Student: The target is an XRE family transcriptional regulator from Burkholderiaceae, possibly just one domain of it.

Target sequence: MERHNRCFGRVLRRLRRDMHLSQKDLAVHAGVDRTYISLLELGRRSPTLESIVALAAALKIPLSRLFAELEVEIARDVD

Starting binder: EKNKKYDFSDEDFDPTDEHMEMMLELFDAKDGKEALRIIRKYYEKGVDDYSIYQIAKMVKNHTSNEEVKKVLFEKVEELEKKLKSQ

Backbone model:
């Protein structure tokens, strides 16, 4: 679980930065607190399904792309 | 949030990559001495009081490490008083 949360956080941070969005910008668009975005990106919080859907919408990507990025990140993280 | 110079809520703080690195180090800190060393490290790197305040407050509220939490609580109180006096 912690390994997957860290992978999700890395993907989220990368996708957010690629769109030149601050954590606040993403939080506002996704309808969540900025601190929640920080905890997700640090791997200190497990995202809910609702959060994943909202974040993908805020990033303007389909869920399938978000999960494809996550699968790649998990495959790279061979701790 | 009523002081225009500093917003003490955490909603408007936008951490840089360096701030996120500091948060991660503090979450992984094993004891209060390490937490203090990390805080000093980032002060020396030029991170300002307001950013340290926000970082320390966030980690304090979410860490399970009681020694680190106590150190961060004291730092948050110190910085809040300092920032409000400016």
């Amino acid at each position: 679980m912690e390994r997957h949360n860290r992978c999700f956080g890395r993907v989220l941070r990368r996708l957010r930065r690629d769109m030149h969005l601050s954590q606040k910008d993403l939080a506002v668009h996704a309808g969540v607190d900025r601190t929640y975005i920080s905890l997700l990106e640090l791997g200190r919080r497990s995202p809910t399904l609702e959060s994943i859907v909202a974040l993908a919408a805020a990033l303007k990507i389909p869920l399938s792309r978000l999960f494809a990025e996550l699968e790649v990140e998990i495959a790279r993280d061979v701790d | 949030e009523k002081n225009k110079k500093y917003d003490f809520s955490d909603e408007d703080f936008d951490p840089t990559d360096e701030h996120m690195e500091m948060m991660l180090e503090l979450f992984d800190a094993k004891d209060g001495k390490e937490a203090l060393r990390i805080i000093r490290k980032y002060y020396e790197k030029g991170v300002d009081d307001y950013s340290i305040y926000q970082i320390a407050k966030m980690v304090k509220n979410h860490t399970s490490n009681e020694e680190v939490k106590k150190v961060l609580f004291e730092k948050v109180e110190e910085l809040e008083k300092k920032l409000k006096s400016q």

Tutor: All structures and binding effects here are model predictions, so experiments might show something different.

Student: What happens with P15N and F27Q? The binder's loop residue Pro15 rests against the target's Gln23 and Arg34, and Phe27, in helix 1, against Leu42 and Arg44.

Tutor: The modelled interface deteriorates, so we keep the starting binder as the working design. The mutant cannot be placed reliably on the target. Both changes swap a nonpolar ring for a polar amide, and either could be responsible.

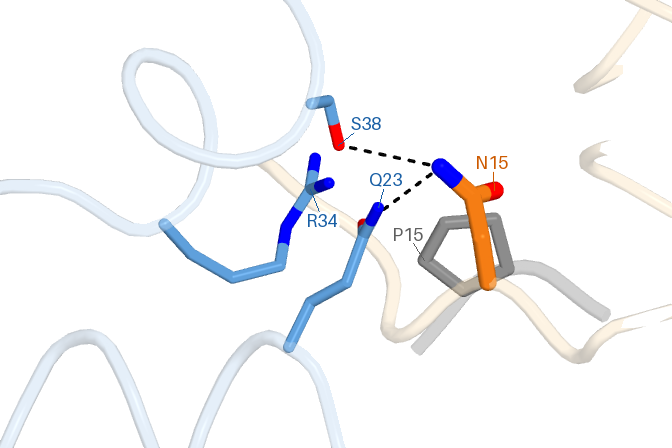
P15N near the target's Gln23, Arg34 and Ser38, with the old side chain gray, the new one orange and target residues blue. Here and below, any dashes link polar atoms that lie close in one sampled model; the text follows the consensus of the predictions, so the two can differ.

Student: And H62F? His62, in helix 3, touches the target's Leu39.

Tutor: The prediction is essentially unchanged, and His62 stays. Phenylalanine reaches the target's Thr35 as well as Leu39, while the binder's Glu11 no longer sits near the like-charged target Asp33. Neither brings a gain, suggesting that either ring serves here.

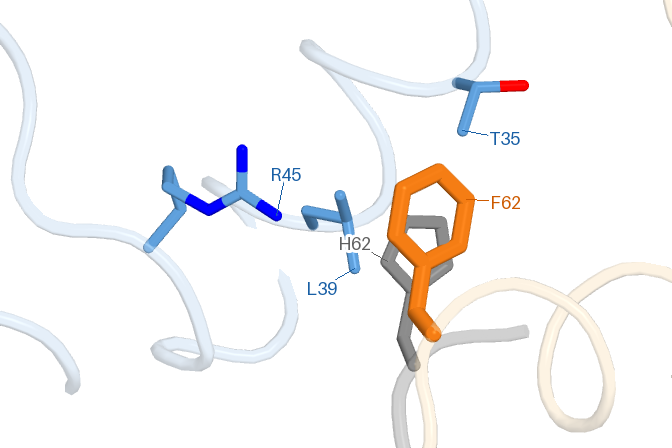
H62F with the target's Thr35, Leu39 and Arg45.

Student: How about M58L with E67D? Met58, in helix 3, meets the target's Thr35 and Leu39, while Glu67, in helix 4, has no lasting target contact.

Tutor: This mutant comes out ahead in the prediction and becomes the working design. Leu58 keeps only Thr35, Asp67 makes no lasting contact either, and the binder's Pro15 gains a backbone hydrogen bond to the target's Arg13. The binder may settle a little differently, but neither change can be credited alone.

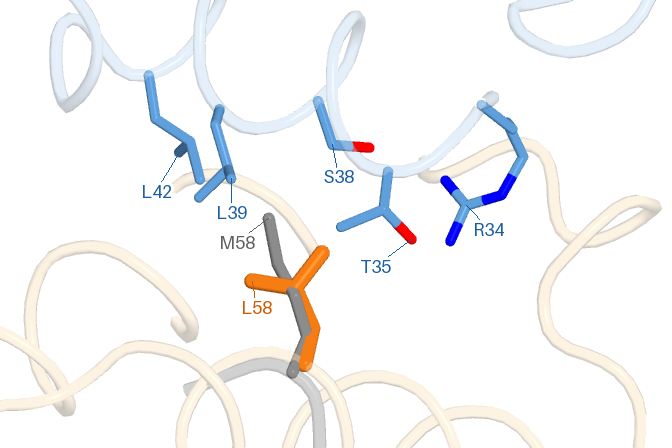
M58L with the target's Arg34, Thr35, Ser38, Leu39 and Leu42.

Student: What does E11N do? In the working design, this loop glutamate only grazes the target's Lys24 and Arg34.

Tutor: The predicted effect is neutral, so Glu11 remains. Asparagine brushes the same residues, and the binder's Asp10 loses a hydrogen bond to the target's Thr35. Apparently neither that bond nor the charge at position 11 matters much.

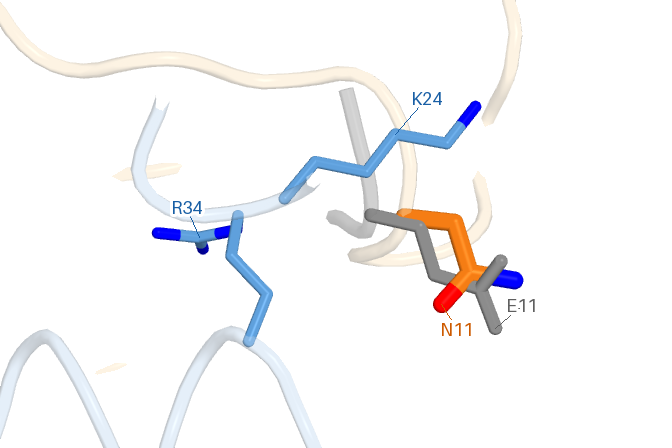
E11N with the target's Lys24 and Arg34.

Student: What about P15T? Pro15 now lies against the target's Gln23, with its backbone bonded to Arg13.

Tutor: The modelled interface deteriorates sharply. Threonine keeps those contacts and adds hydrogen bonds to Arg13 and Gln23, but the binder's Phe13 stops packing against the target's Arg34. Proline's ring restricts the backbone, and holding the loop in shape may be worth more than extra bonds.

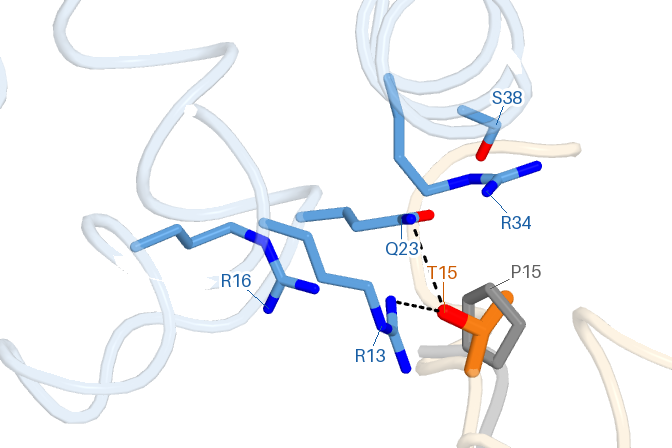
P15T with the target's Arg13, Arg16, Gln23, Arg34 and Ser38.

Student: Suppose we make E11Y, at the glutamate that skims the target's Lys24 and Arg34.

Tutor: It comes out behind in the prediction. Tyrosine leans on Lys24, and the binder's Asp10 again loses its bond to the target's Thr35. Asparagine lost that bond without penalty, so the bulky ring may be the trouble, though the contacts don't show why.

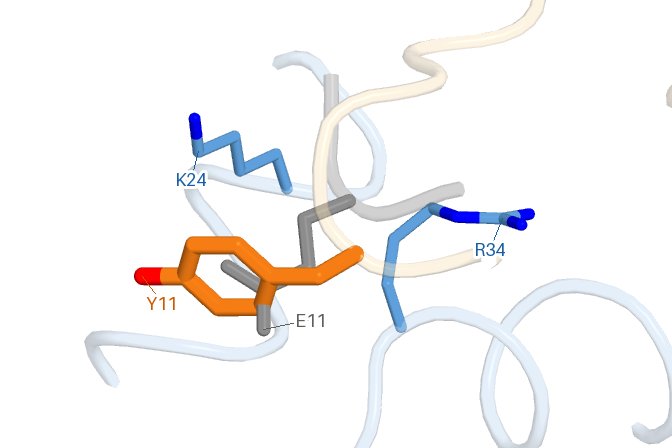
E11Y with the target's Lys24 and Arg34.

Student: And D17W? Asp17, in helix 1, forms salt bridges with the target's Arg13 and Arg17.

Tutor: The predicted effect is strongly negative. The binder adopts a different pose, with tryptophan against the target's His4, Phe67, Leu70, Glu71 and Ile74. A large, uncharged ring cannot replace the salt bridges, which probably help anchor the original arrangement.

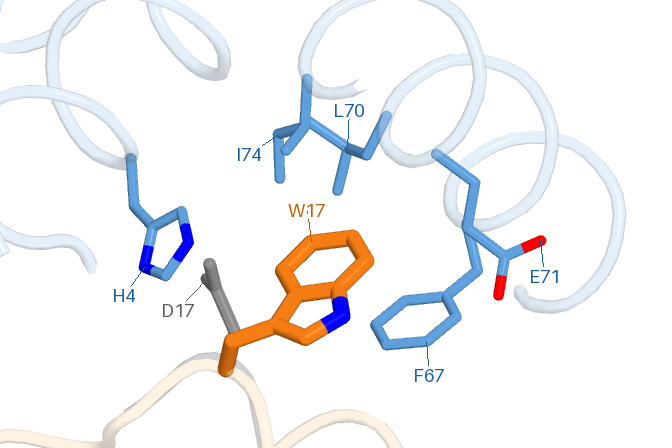
D17W with the target's His4, Phe67, Leu70, Glu71 and Ile74, the old binder superimposed on the new pose.

Student: What if that aspartate, paired with the same arginines, undergoes D17N?

Tutor: This mutant falls far behind in the prediction, and no trustworthy binding arrangement emerges. Asparagine is nearly aspartate's size but neutral. Together with the tryptophan result, that points to a need for negative charge.

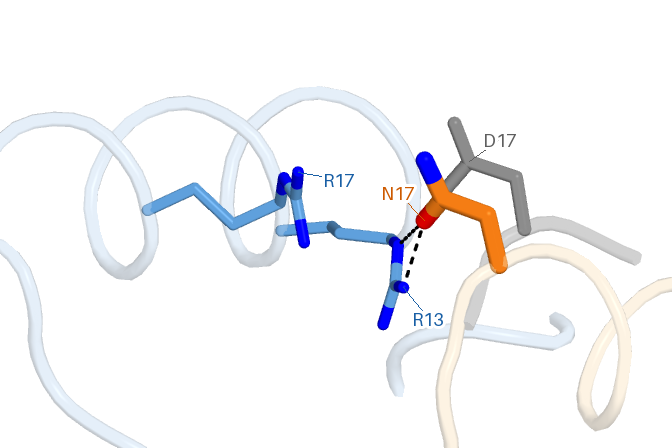
D17N with the target's Arg13 and Arg17.

Student: How do D14S and L58I fare together? The loop's Asp14 forms a salt bridge with the target's Arg16, touches Ser22 and hydrogen-bonds to the backbone of Gln23. Leu58 rests on Thr35.

Tutor: The modelled interface deteriorates greatly. Ser14 keeps only the Gln23 bond, and Ile58 just brushes the target's Arg34 and Thr35. The binder's Pro15 loses its bond to Arg13, its Met20 trades the target's Glu41 for Ser38, and its His62 gains a hydrogen bond to Arg45. The missing salt bridge is a plausible cause, but isoleucine may contribute.

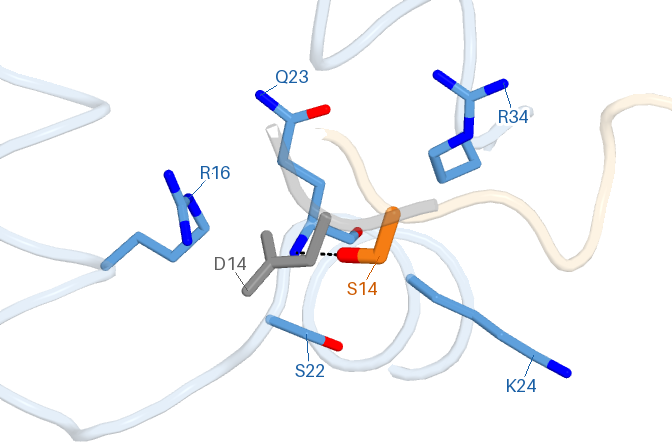
D14S with the target's Arg16, Ser22, Gln23, Lys24 and Arg34.

Student: Consider E11M with P15A. Glu11 is loosely near the target's Lys24 and Arg34, and Pro15 engages Arg13 and Gln23.

Tutor: The predicted effect is heavily negative, with no dependable placement of the binder. Losing proline's rigidity would fit the threonine result, although methionine's share is unknown.

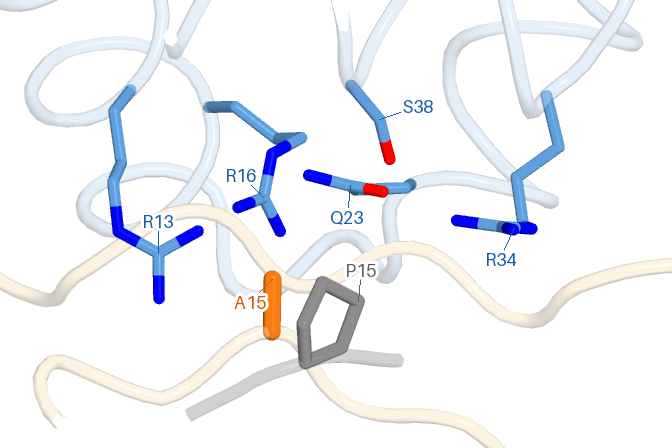
P15A with the target's Arg13, Arg16, Gln23, Arg34 and Ser38, the mutant superimposed on the earlier design's pose.

Student: What about M23I? Met23, in helix 1, sits against the target's Leu42.

Tutor: It comes out well behind in the prediction, and where it would sit is uncertain. Both residues are hydrophobic, so shape probably matters. Methionine is slender and flexible, whereas isoleucine branches beside the backbone and may fit poorly here.

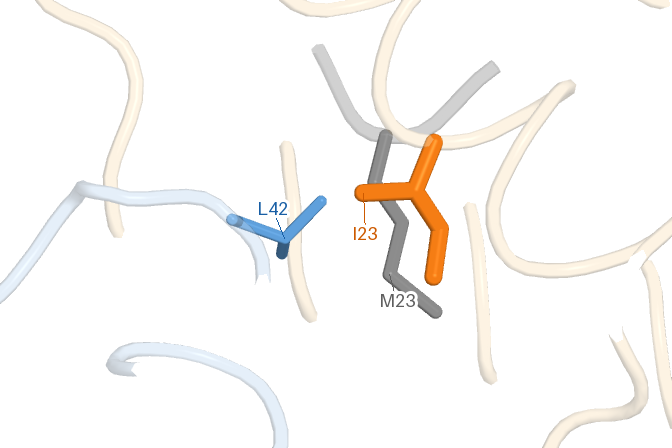
M23I with the target's Leu42.

Student: And D14N with L58W? Asp14 engages the target's Arg16, Ser22 and Gln23, and Leu58 touches Thr35.

Tutor: The modelled interface deteriorates severely, leaving no convincing complex. Asparagine gives up the charge facing Arg16, and tryptophan may crowd the surface around Thr35. Their effects cannot be separated.

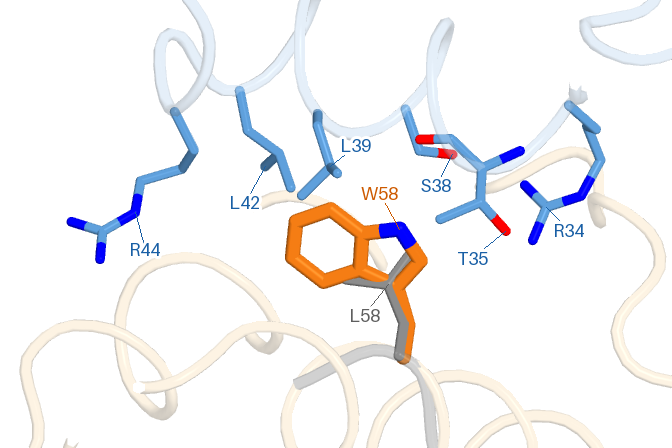
L58W with the target's Arg34, Thr35, Ser38, Leu39, Leu42 and Arg44, the mutant superimposed on the earlier design's pose.

Student: What does D14E do to those contacts with the target's Arg16, Ser22 and Gln23?

Tutor: The modelled interface improves, and Glu14 joins the working design. It keeps the salt bridge, the Ser22 contact and the bond to Gln23's backbone. The longer side chain may present the same charge more comfortably, but the contacts alone don't explain the gain.

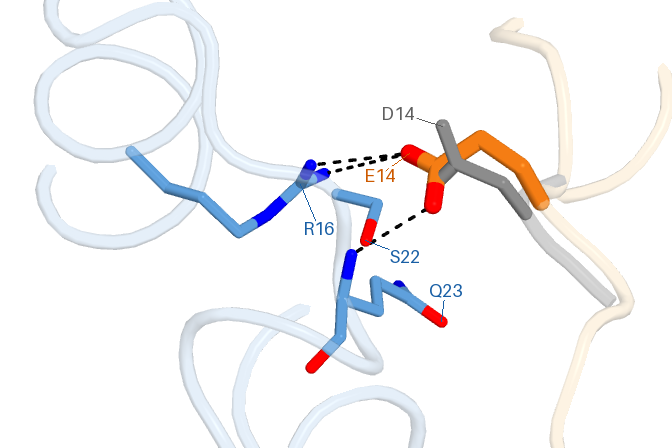
D14E with the target's Arg16, Ser22 and Gln23.

Student: How about D10G? The loop's Asp10 now holds the target only through a backbone hydrogen bond to Arg34.

Tutor: The predicted effect is positive, so Gly10 is carried forward too. The backbone bond survives, as it needs no side chain. Glycine allows backbone angles that other residues disfavor, which may ease the loop's fit.

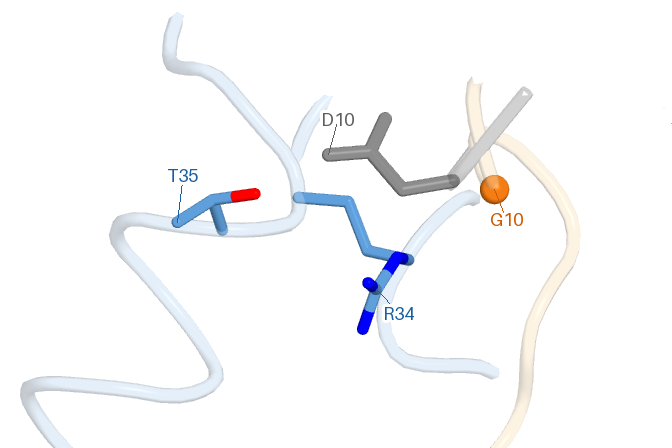
D10G with the target's Arg34 and Thr35.

Student: And F13I? Phe13, in the same loop, lies against the target's Arg34 and bonds to it through its backbone.

Tutor: In the prediction, this mutant lands far behind the working design. Isoleucine makes only glancing contact, and the backbone bonds to Arg34 from both position 13 and Gly10 disappear. A flat aromatic ring suits arginine's planar, charged group and probably helps align the loop with it.

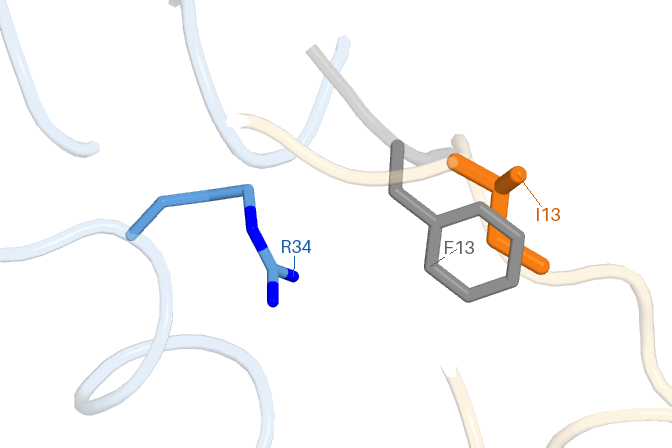
F13I with the target's Arg34.

Student: What happens with E11N and M20F? Glu11 now rests against the target's Lys24, and Met20, in helix 1, against Arg13, Glu41 and Leu42.

Tutor: The predicted effect is negative. Phe20 keeps methionine's partners, while Asn11 only skims Lys24 and Arg34. The binder's Glu14 gains contact with Gln23, but its Phe13 loses packing against Arg34 and its Pro15 loses the bond to Arg13. E11N was neutral earlier, so the stiff ring at position 20 may be displacing the loop, though the design has since changed.

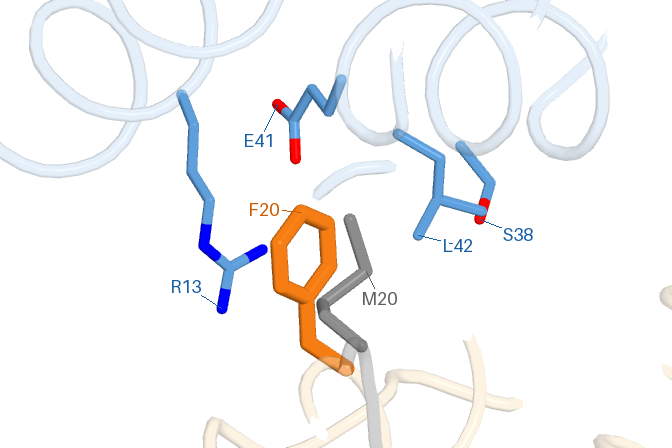
M20F with the target's Arg13, Ser38, Glu41 and Leu42.

Student: Which design is best overall?

Tutor: The one carrying D10G, D14E, M58L and E67D. It comes out far ahead of the start in the prediction, with a confidently modelled interface.

Final binder: EKNKKYDFSGEDFEPTDEHMEMMLELFDAKDGKEALRIIRKYYEKGVDDYSIYQIAKLVKNHTSNEDVKKVLFEKVEELEKKLKSQ

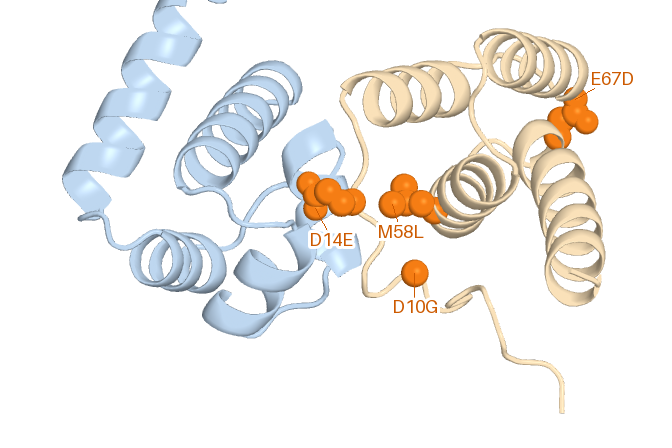
The final complex, with the target pale blue, the binder pale orange and side chains that differ from the start as orange spheres.

Student: So what does this target want from a binder?

Tutor: The predictions favor acidic residues facing its positive charges: Asp17 for the target's Arg13 and Arg17, and glutamate over aspartate at position 14 for Arg16. The binder's Asp12 also pairs with Lys24, though it was never varied.

They favor a well-shaped loop, with Gly10 and the aromatic Phe13 holding the target's Arg34, and the rigid Pro15 beside Gln23. Along helix 1, Met20, Met23 and Leu24 cover the target's Leu42, with flexible methionine apparently suiting positions 20 and 23, and Phe27 meets Arg44. Position 62 accepts histidine or phenylalanine against Leu39. Leu58 and Asp67 are supported only as a pair, and neither has a steady target contact in the final model.

The predictions argue against neutralizing position 17, replacing Pro15, or putting isoleucine at 13 or 23 or tyrosine at 11. On weaker evidence from paired changes, they also disfavor losing the charge at 14 and placing bulky rings at 20 or 58.